Mutating a nanobody against a CBS domain protein

The target is a CBS domain protein from Lewinellaceae: MNPLLPVRRLMATDLITVAPTTPLGEASALFGQHQIHHLLVVEGGRLVGLLSTSDYLRLLDKSSTATTVADLMSSKLVKLEPDDTVRTAANLFRMNRFHALPVMGKSGEAIGIVTTHDLVRLLDDEEIELKDYRTR

The starting nanobody, numbered sequentially along its chain, is: QVQLVESGGGLVQAGGSLRLSCAASRSTLNLYAMGWYRQAPGKQRELVADILTDGSAYYADSVKGRFTIARDNAKNTAYLQMNSLKPEDTAVYYCNAKPNSRRGGELWGQGTQVTVSS

Predicted complex (target, then binder):
């Protein structure tokens, strides 16, 4: 794995977004529909939060009154720029408990998302693809 | 099955120029982030340049100001214009396409040799 590879080469760009006012039931359906674990929360074209499948565990608390994405989302976000390296992303994941990082464009819009799974795929696919290419 | 085909490589004297092309056989490239990598003998493959679907370009420091990446969606082709070539640019150059879908796989070309003589 090249640790200097820019995250723009790793990130997913087919972003699935919700609004802060989106009901949690509606948002949760998107995880299954798109086979993803993280949703970007956007308001007025700007990234305002991140919602993960694990955030829904807080609904198991009988005292929970959460009904919308805003009630569960993380709003204090660590963000990447497209030219940040895979090493930077890996260091941020190692030092923190989150599993996804938004990638930000010049105008403050989210243009991509990088997950811990993407790093695993990068390592695994490179090794397997090289073998398959040479033997097939 | 989508295949990428590179062309435009060859032998050139230092200070010269080459233009690499990358075309897809069965898919439109307008849905892909396109990249050029290179690999010199005994070295690891390195990213040289890329261009996202919105036209945003990235260049490795070693080629900034000398190389230009472009895409022509009407011709379903990506280009790497290489100017002011140096002997250290000698490598096999690979085209790469990264889909916007989280489930799509990256595509690679077979590579084209670029040799820069001093």
């Amino acid at each position: 794995m090249n640790p200097l590879l820019p995250v723009r080469r790793l990130m997913a760009t087919d972003l699935i977004t919700v609004a802060p006012t989106t009901p949690l039931g509606e948002a949760s359906a998107l995880f299954g529909q798109h086979q993803i674990h993280h949703l970007l929360v956007v308001e007025g074209g700007r990234l305002v939060g991140l919602l993960s499948t694990s955030d829904y565990l807080r609904l198991l608390d009988k005292s929970s009154t959460a009904t919308t994405v805003a009630d569960l989302m993380s709003s204090k976000l660590v963000k990447l720029e497209p030219d940040d390296t895979v090493r930077t992303a890996a260091n941020l994941f190692r030092m923190n408990r989150f599993h996804a990082l938004p990638v930000m464009g010049k105008s403050g819009e989210a243009i991509g998302i990088v997950t811990t799974h993407d790093l695993v795929r990068l390592l695994d696919d490179e090794e397997i693809e090289l073998k398959d290419y040479r033997t097939r | 099955q989508v295949q990428l085909v590179e062309s435009g490589g060859g032998l050139v004297q230092a200070g010269g120029s080459l233009r690499l092309s990358c075309a897809a056989s069965r898919s439109t490239l307008n849905l892909y982030a396109m990249g050029w990598y290179r690999q010199a003998p005994g070295k690891q493959r390195e990213l040289v340049a890329d261009i996202l679907t919105d036209g945003s370009a990235y260049y490795a420091d070693s080629v900034k100001g000398r190389f230009t990446i472009a895409r022509d969606n009407a011709k379903n082709t990506a280009y790497l214009q290489m100017n002011s070539l140096k002997p250290e640019d000698t490598a096999v150059y690979y085209c790469n396409a990264k889909p916007n879908s989280r489930r799509g796989g990256e595509l690679w070309g077979q590579g084209t040799q670029v040799t820069v003589s001093s």

All structures and effects described here come from computed predictions, not measurements.

Q: The first design combines L31F, K98I and N100V. Binder Leu31 in CDR1 has no stable target contact. In CDR3, Lys98 lies against target Arg9 and Leu10 and hydrogen-bonds to the Met11 backbone, while Asn100 pairs backbones with target Asp14. What is the predicted consequence for binding?

A: Improvement. This becomes the current lead. The binder shifts: Ile98 rests on target Arg9, Val100 grazes Ala12, Thr13 and Asp14, and Phe31 makes no lasting contact. Binder Tyr58 trades target Pro6 for Pro82, while Leu52 and Ser56 loosen their hold on Arg8. Removing a positive charge beside Arg9 may help, but no mutation can be credited alone.

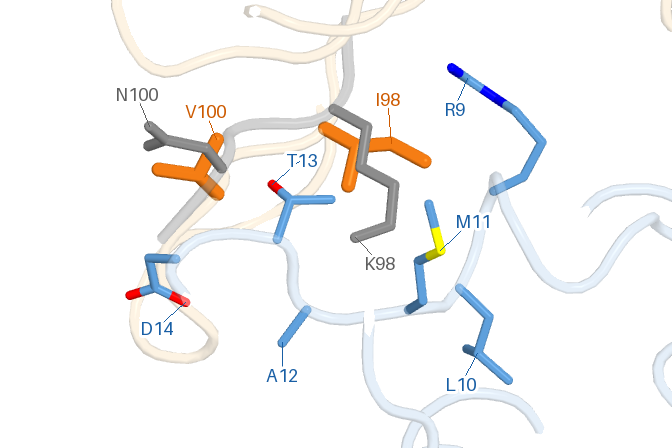
K98I and N100V near target Arg9 through Asp14, with old side chains gray, new ones orange and target residues blue. Only one of the repeated predictions is pictured each time, with dashes for its possible hydrogen bonds; some don't hold up in repeat predictions, and the text doesn't count them.

Q: Binder Arg102 in CDR3 contacts target Ala12, hydrogen-bonds to the Ile113 backbone and forms a salt bridge with Asp118. Which way does R102I shift affinity?

A: Sharply downward, by prediction, with no reliable placement of the binder. The position probably prefers a flexible, charged side chain to a branched hydrocarbon.

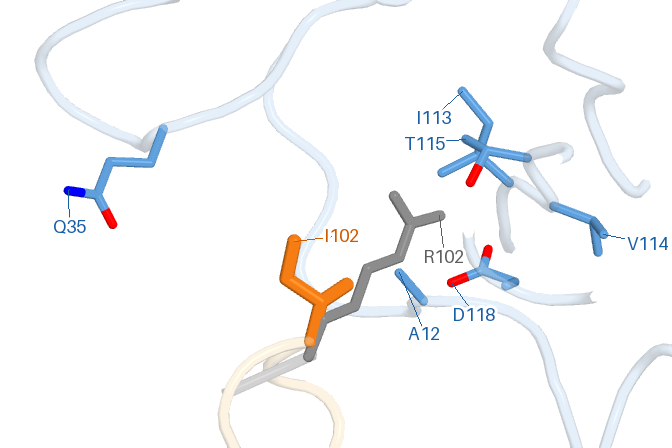
R102I overlaid on the earlier pose, near target Ala12, Ile113 and Asp118.

Q: Binder Ile98 rests on target Arg9. Is I98G tolerated without loss of affinity?

A: No, predicted affinity falls steeply, and no convincing complex forms. Glycine likely removes the surface that supports the hydrocarbon stem of Arg9.

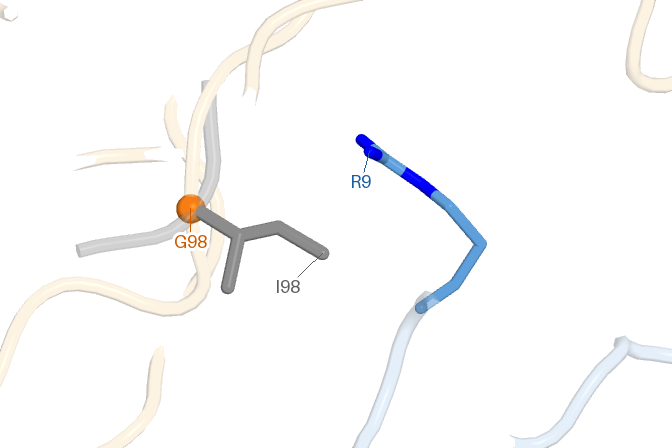
I98G overlaid on the earlier pose, beside target Arg9.

Q: Binder Tyr58 in CDR2 lies against target Arg8 and Pro82. Briefly, what does Y58E do to binding?

A: It greatly impairs predicted binding and leaves the pose uncertain. Glutamate could attract arginine, but apparently cannot replace a broad aromatic face.

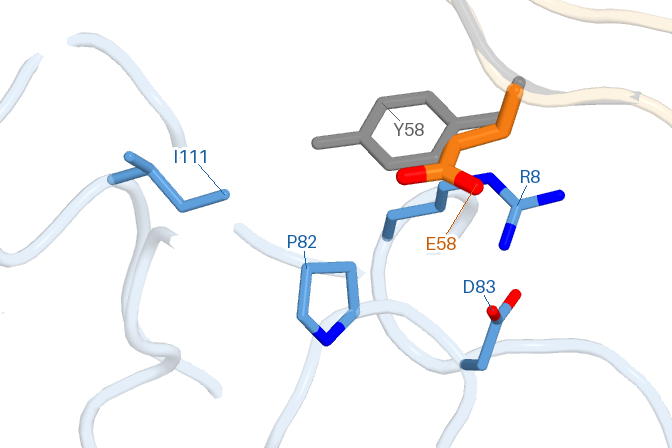
Y58E overlaid on the earlier pose, near target Arg8, Pro82 and Asp83.

Q: Binder Asp50 in CDR2 sits against target Arg8 and Arg9, forming salt bridges with both. Is D50E worth pursuing?

A: No, it is expected to bind far worse, with no dependable pose. The charge is unchanged, so the longer side chain probably misplaces the carboxylate.

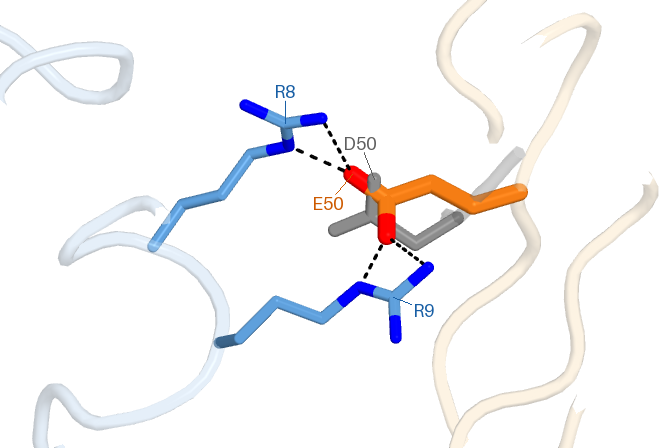
D50E beside target Arg8 and Arg9.

Q: Binder Ser101 in CDR3 only brushes target Asp14. What verdict describes the predicted effect of S101N?

A: Improvement. The mutation joins the current lead. The pose moves, Asn101 lightly touches target Ala12, Asp14, Asp118 and Arg121, and binder Arg102 loses its Ile113 hydrogen bond and Asp118 salt bridge. These contacts do not readily explain the gain.

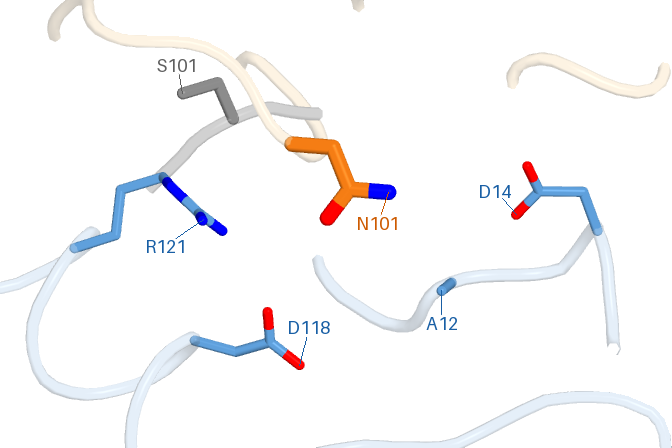
S101N near target Ala12, Asp14, Asp118 and Arg121, with the old binder overlaid on the new pose.

Q: Binder Gly35 in CDR1 grazes target Arg9, Leu52 in CDR2 skims Arg8, Arg9, Met11 and Thr13, and Gly104 in CDR3 just reaches Asp125. In which direction do G35A, L52V and G104R together move affinity?

A: Downward; predicted affinity drops a long way. In a shifted pose, Ala35 still grazes Arg9, Val52 skims only Arg8 and Met11, and Arg104 finds no steady partner. Binder Val100 gains a backbone hydrogen bond with target Asp14. The loss cannot be assigned to any one mutation.

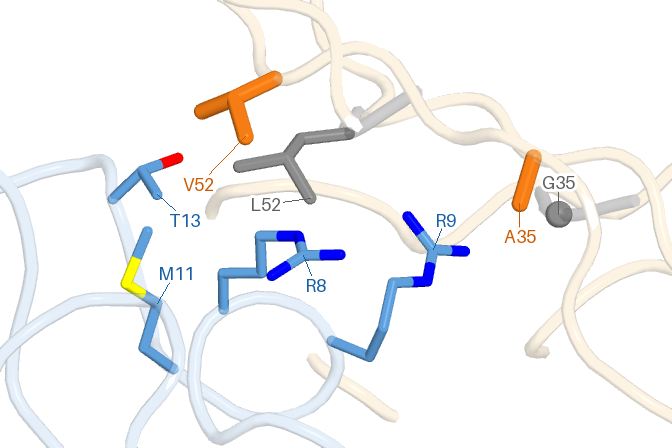
L52V and G35A near target Arg8, Arg9, Met11 and Thr13.

Q: Binder Arg103 in CDR3 has no lasting contact with the target. Is R103G tolerated?

A: Yes, and predicted affinity even improves, making this the current lead. Gly103 lightly touches target Arg121. Dropping an unpaired positive charge may ease repulsion, or glycine may let the loop settle better.

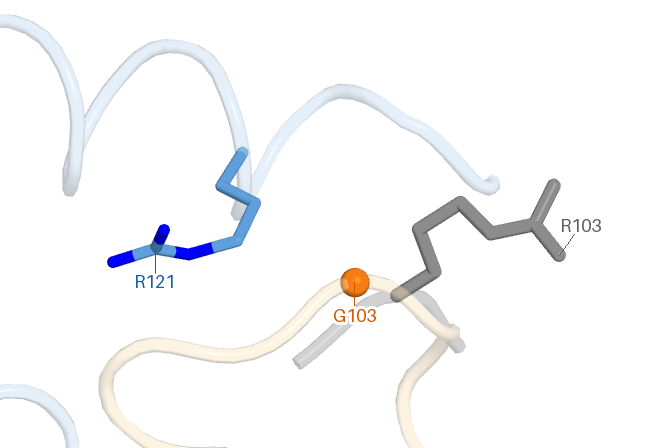
R103G beside target Arg121.

Q: Binder Asp50 still lies against target Arg8 and Arg9, now with a salt bridge to Arg8 alone. In short, how does D50Q affect binding?

A: It severely impairs modelled binding, and no trustworthy pose emerges. Glutamine is neutral and longer, so together with D50E this suggests a need for a short acid.

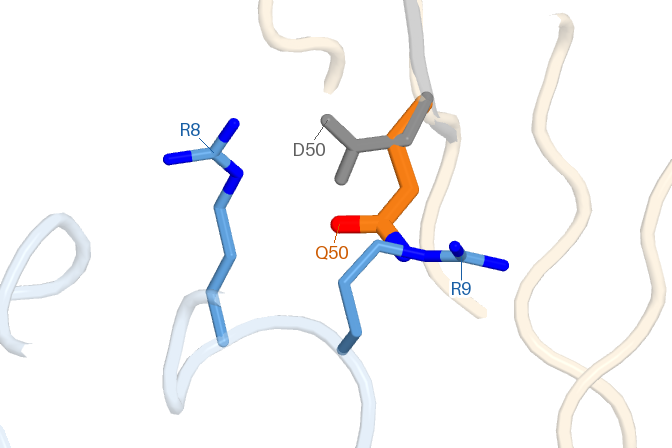
D50Q overlaid on the earlier pose, beside target Arg8 and Arg9.

Q: Binder Gly104 now makes no consistent target contact. Is G104P worth taking further?

A: No, it is predicted to bind worse. Pro104 also lacks a steady partner, so contacts give no explanation. Proline may restrict a loop shape that glycine allows.

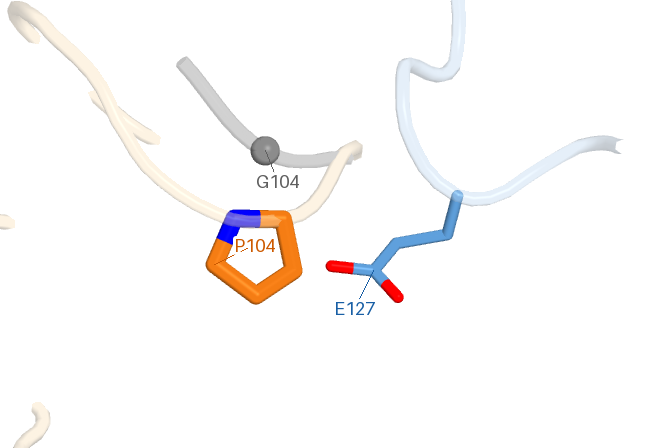
G104P with target Glu127.

Q: Binder Leu52 now leans on target Arg8. Which way does L52D push affinity?

A: Far downward in the prediction, with the binder's placement unresolved. Nonpolar contact with the arginine stem probably matters more here than another acid close to binder Asp50.

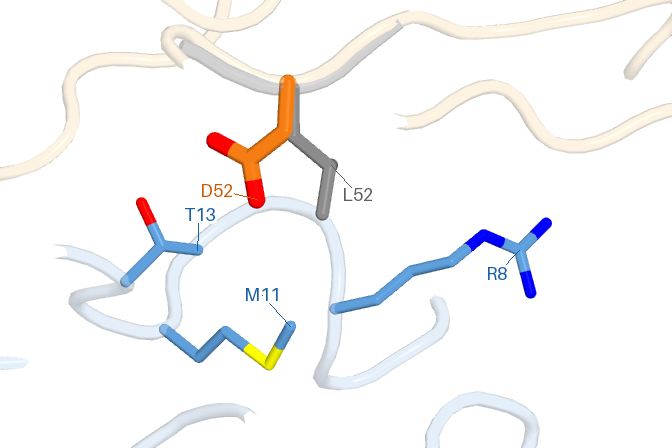
L52D overlaid on the earlier pose, near target Arg8, Met11 and Thr13.

Q: Binder Phe31 has no stable contact, Ile98 rests on target Leu5 and Arg9, and Arg102 brushes target Arg121. Are F31L, I98K and R102L tolerated together?

A: No, much of the predicted affinity is lost, along with any clear pose. Lysine beside Arg9 and a hydrocarbon at 102 are both plausible causes, but this design does not separate them.

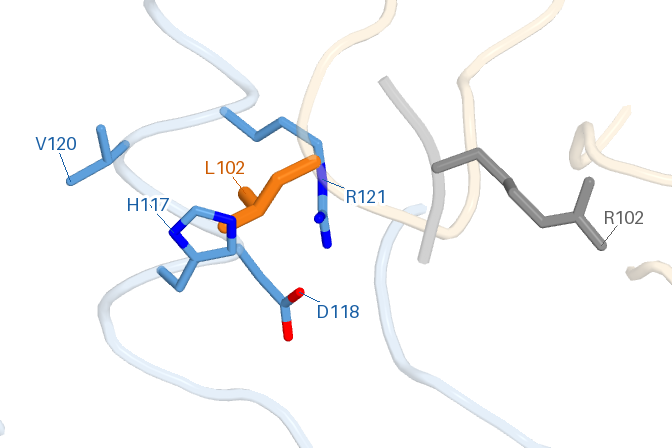
R102L overlaid on the earlier pose, near target His117, Asp118, Val120 and Arg121.

Q: Binder Gly35, Asp50 and Ile98 all border target Arg9, with Asp50 also bridging to Arg8 and Ile98 contacting Leu5. Briefly, what do G35L, D50N and I98L do to binding?

A: They impair it badly in the model, which settles on no complex. Crowding, lost charge and altered shape around Arg9 could each contribute.

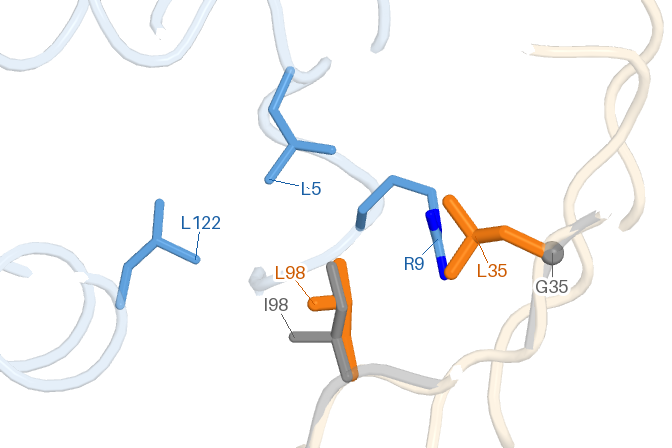
I98L and G35L overlaid on the earlier pose, near target Leu5, Arg9 and Leu122.

Q: Binder Gly35 makes only glancing contact with target Arg9. Is G35S worth pursuing?

A: No, its predicted binding is far worse. Ser35 hydrogen-bonds to Arg9, but binder Ala33 loses its backbone hydrogen bond to that residue, and binder Leu47 comes off target Pro6. Even a small side chain may push Arg9 out of its preferred position.

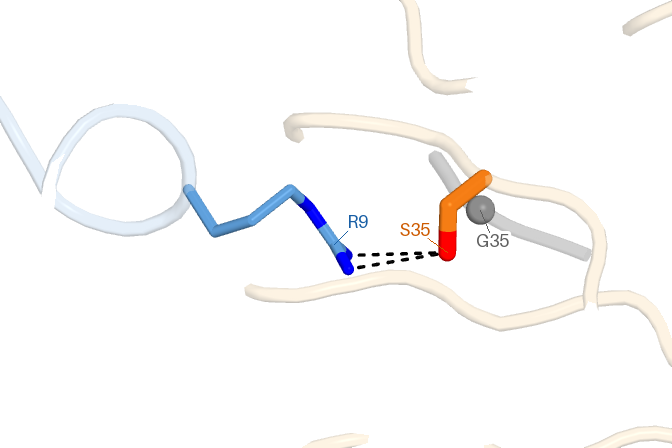
G35S beside target Arg9.

Q: Binder Arg102 just reaches target Arg121. What is the predicted consequence of R102K?

A: None. Binding is modelled as about the same, so the current lead keeps arginine. Lys102 makes the same light contact, suggesting that either long, positive side chain serves.

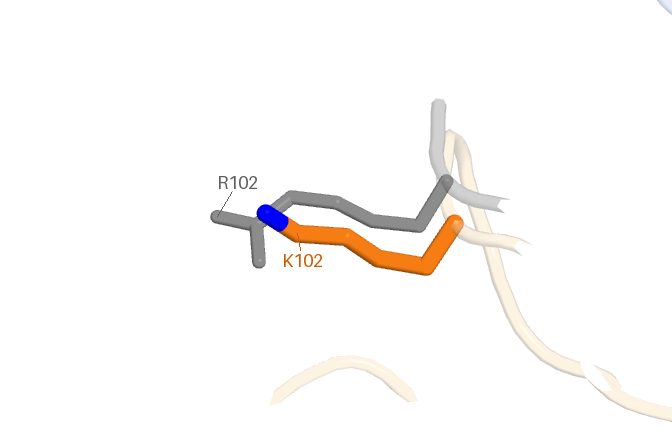
R102K, with no target residue close enough to be drawn.

The best design carries L31F, K98I, N100V, S101N and R103G. It is predicted to bind far better than the starting nanobody, with moderate confidence in its modelled interface.

Its sequence is: QVQLVESGGGLVQAGGSLRLSCAASRSTLNFYAMGWYRQAPGKQRELVADILTDGSAYYADSVKGRFTIARDNAKNTAYLQMNSLKPEDTAVYYCNAIPVNRGGGELWGQGTQVTVSS

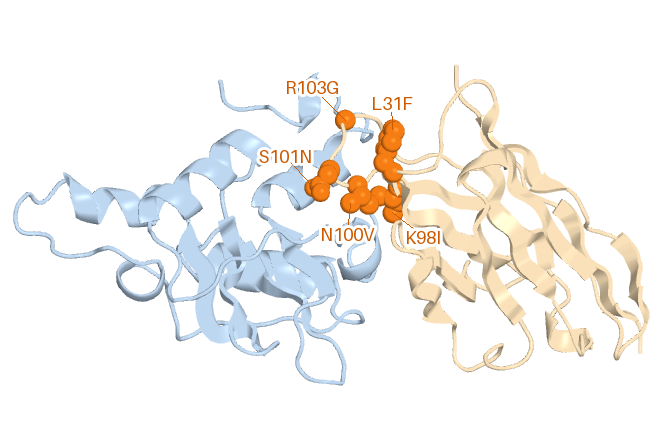
The whole final complex, with the target pale blue, the binder pale orange and side chains that differ from the start as orange spheres.

The predictions favor a binder built around target Arg8 and Arg9. Binder Asp50 supplies a short acid against both. Leu52 and Tyr58 give Arg8 nonpolar and aromatic surfaces, with Tyr58 also reaching target Pro82, while hydrophobic Ile98 covers target Leu5 and Arg9. Binder Tyr37, Asn96 and the Ala33 backbone hydrogen-bond to Arg9, and Gly35 appears to leave it room. At the edges, binder Leu47 meets target Pro6, and Thr53 and Asp54 meet target Thr13.

In the binder's CDR3, the predictions favor asparagine at 101, arginine or lysine at 102, and glycine at 103 and 104. They argue against lengthening or neutralizing Asp50, placing acids at 52 or 58, stripping the side chain from 98, making 102 hydrophobic, putting proline at 104, or adding a side chain at 35, even one that gains a hydrogen bond.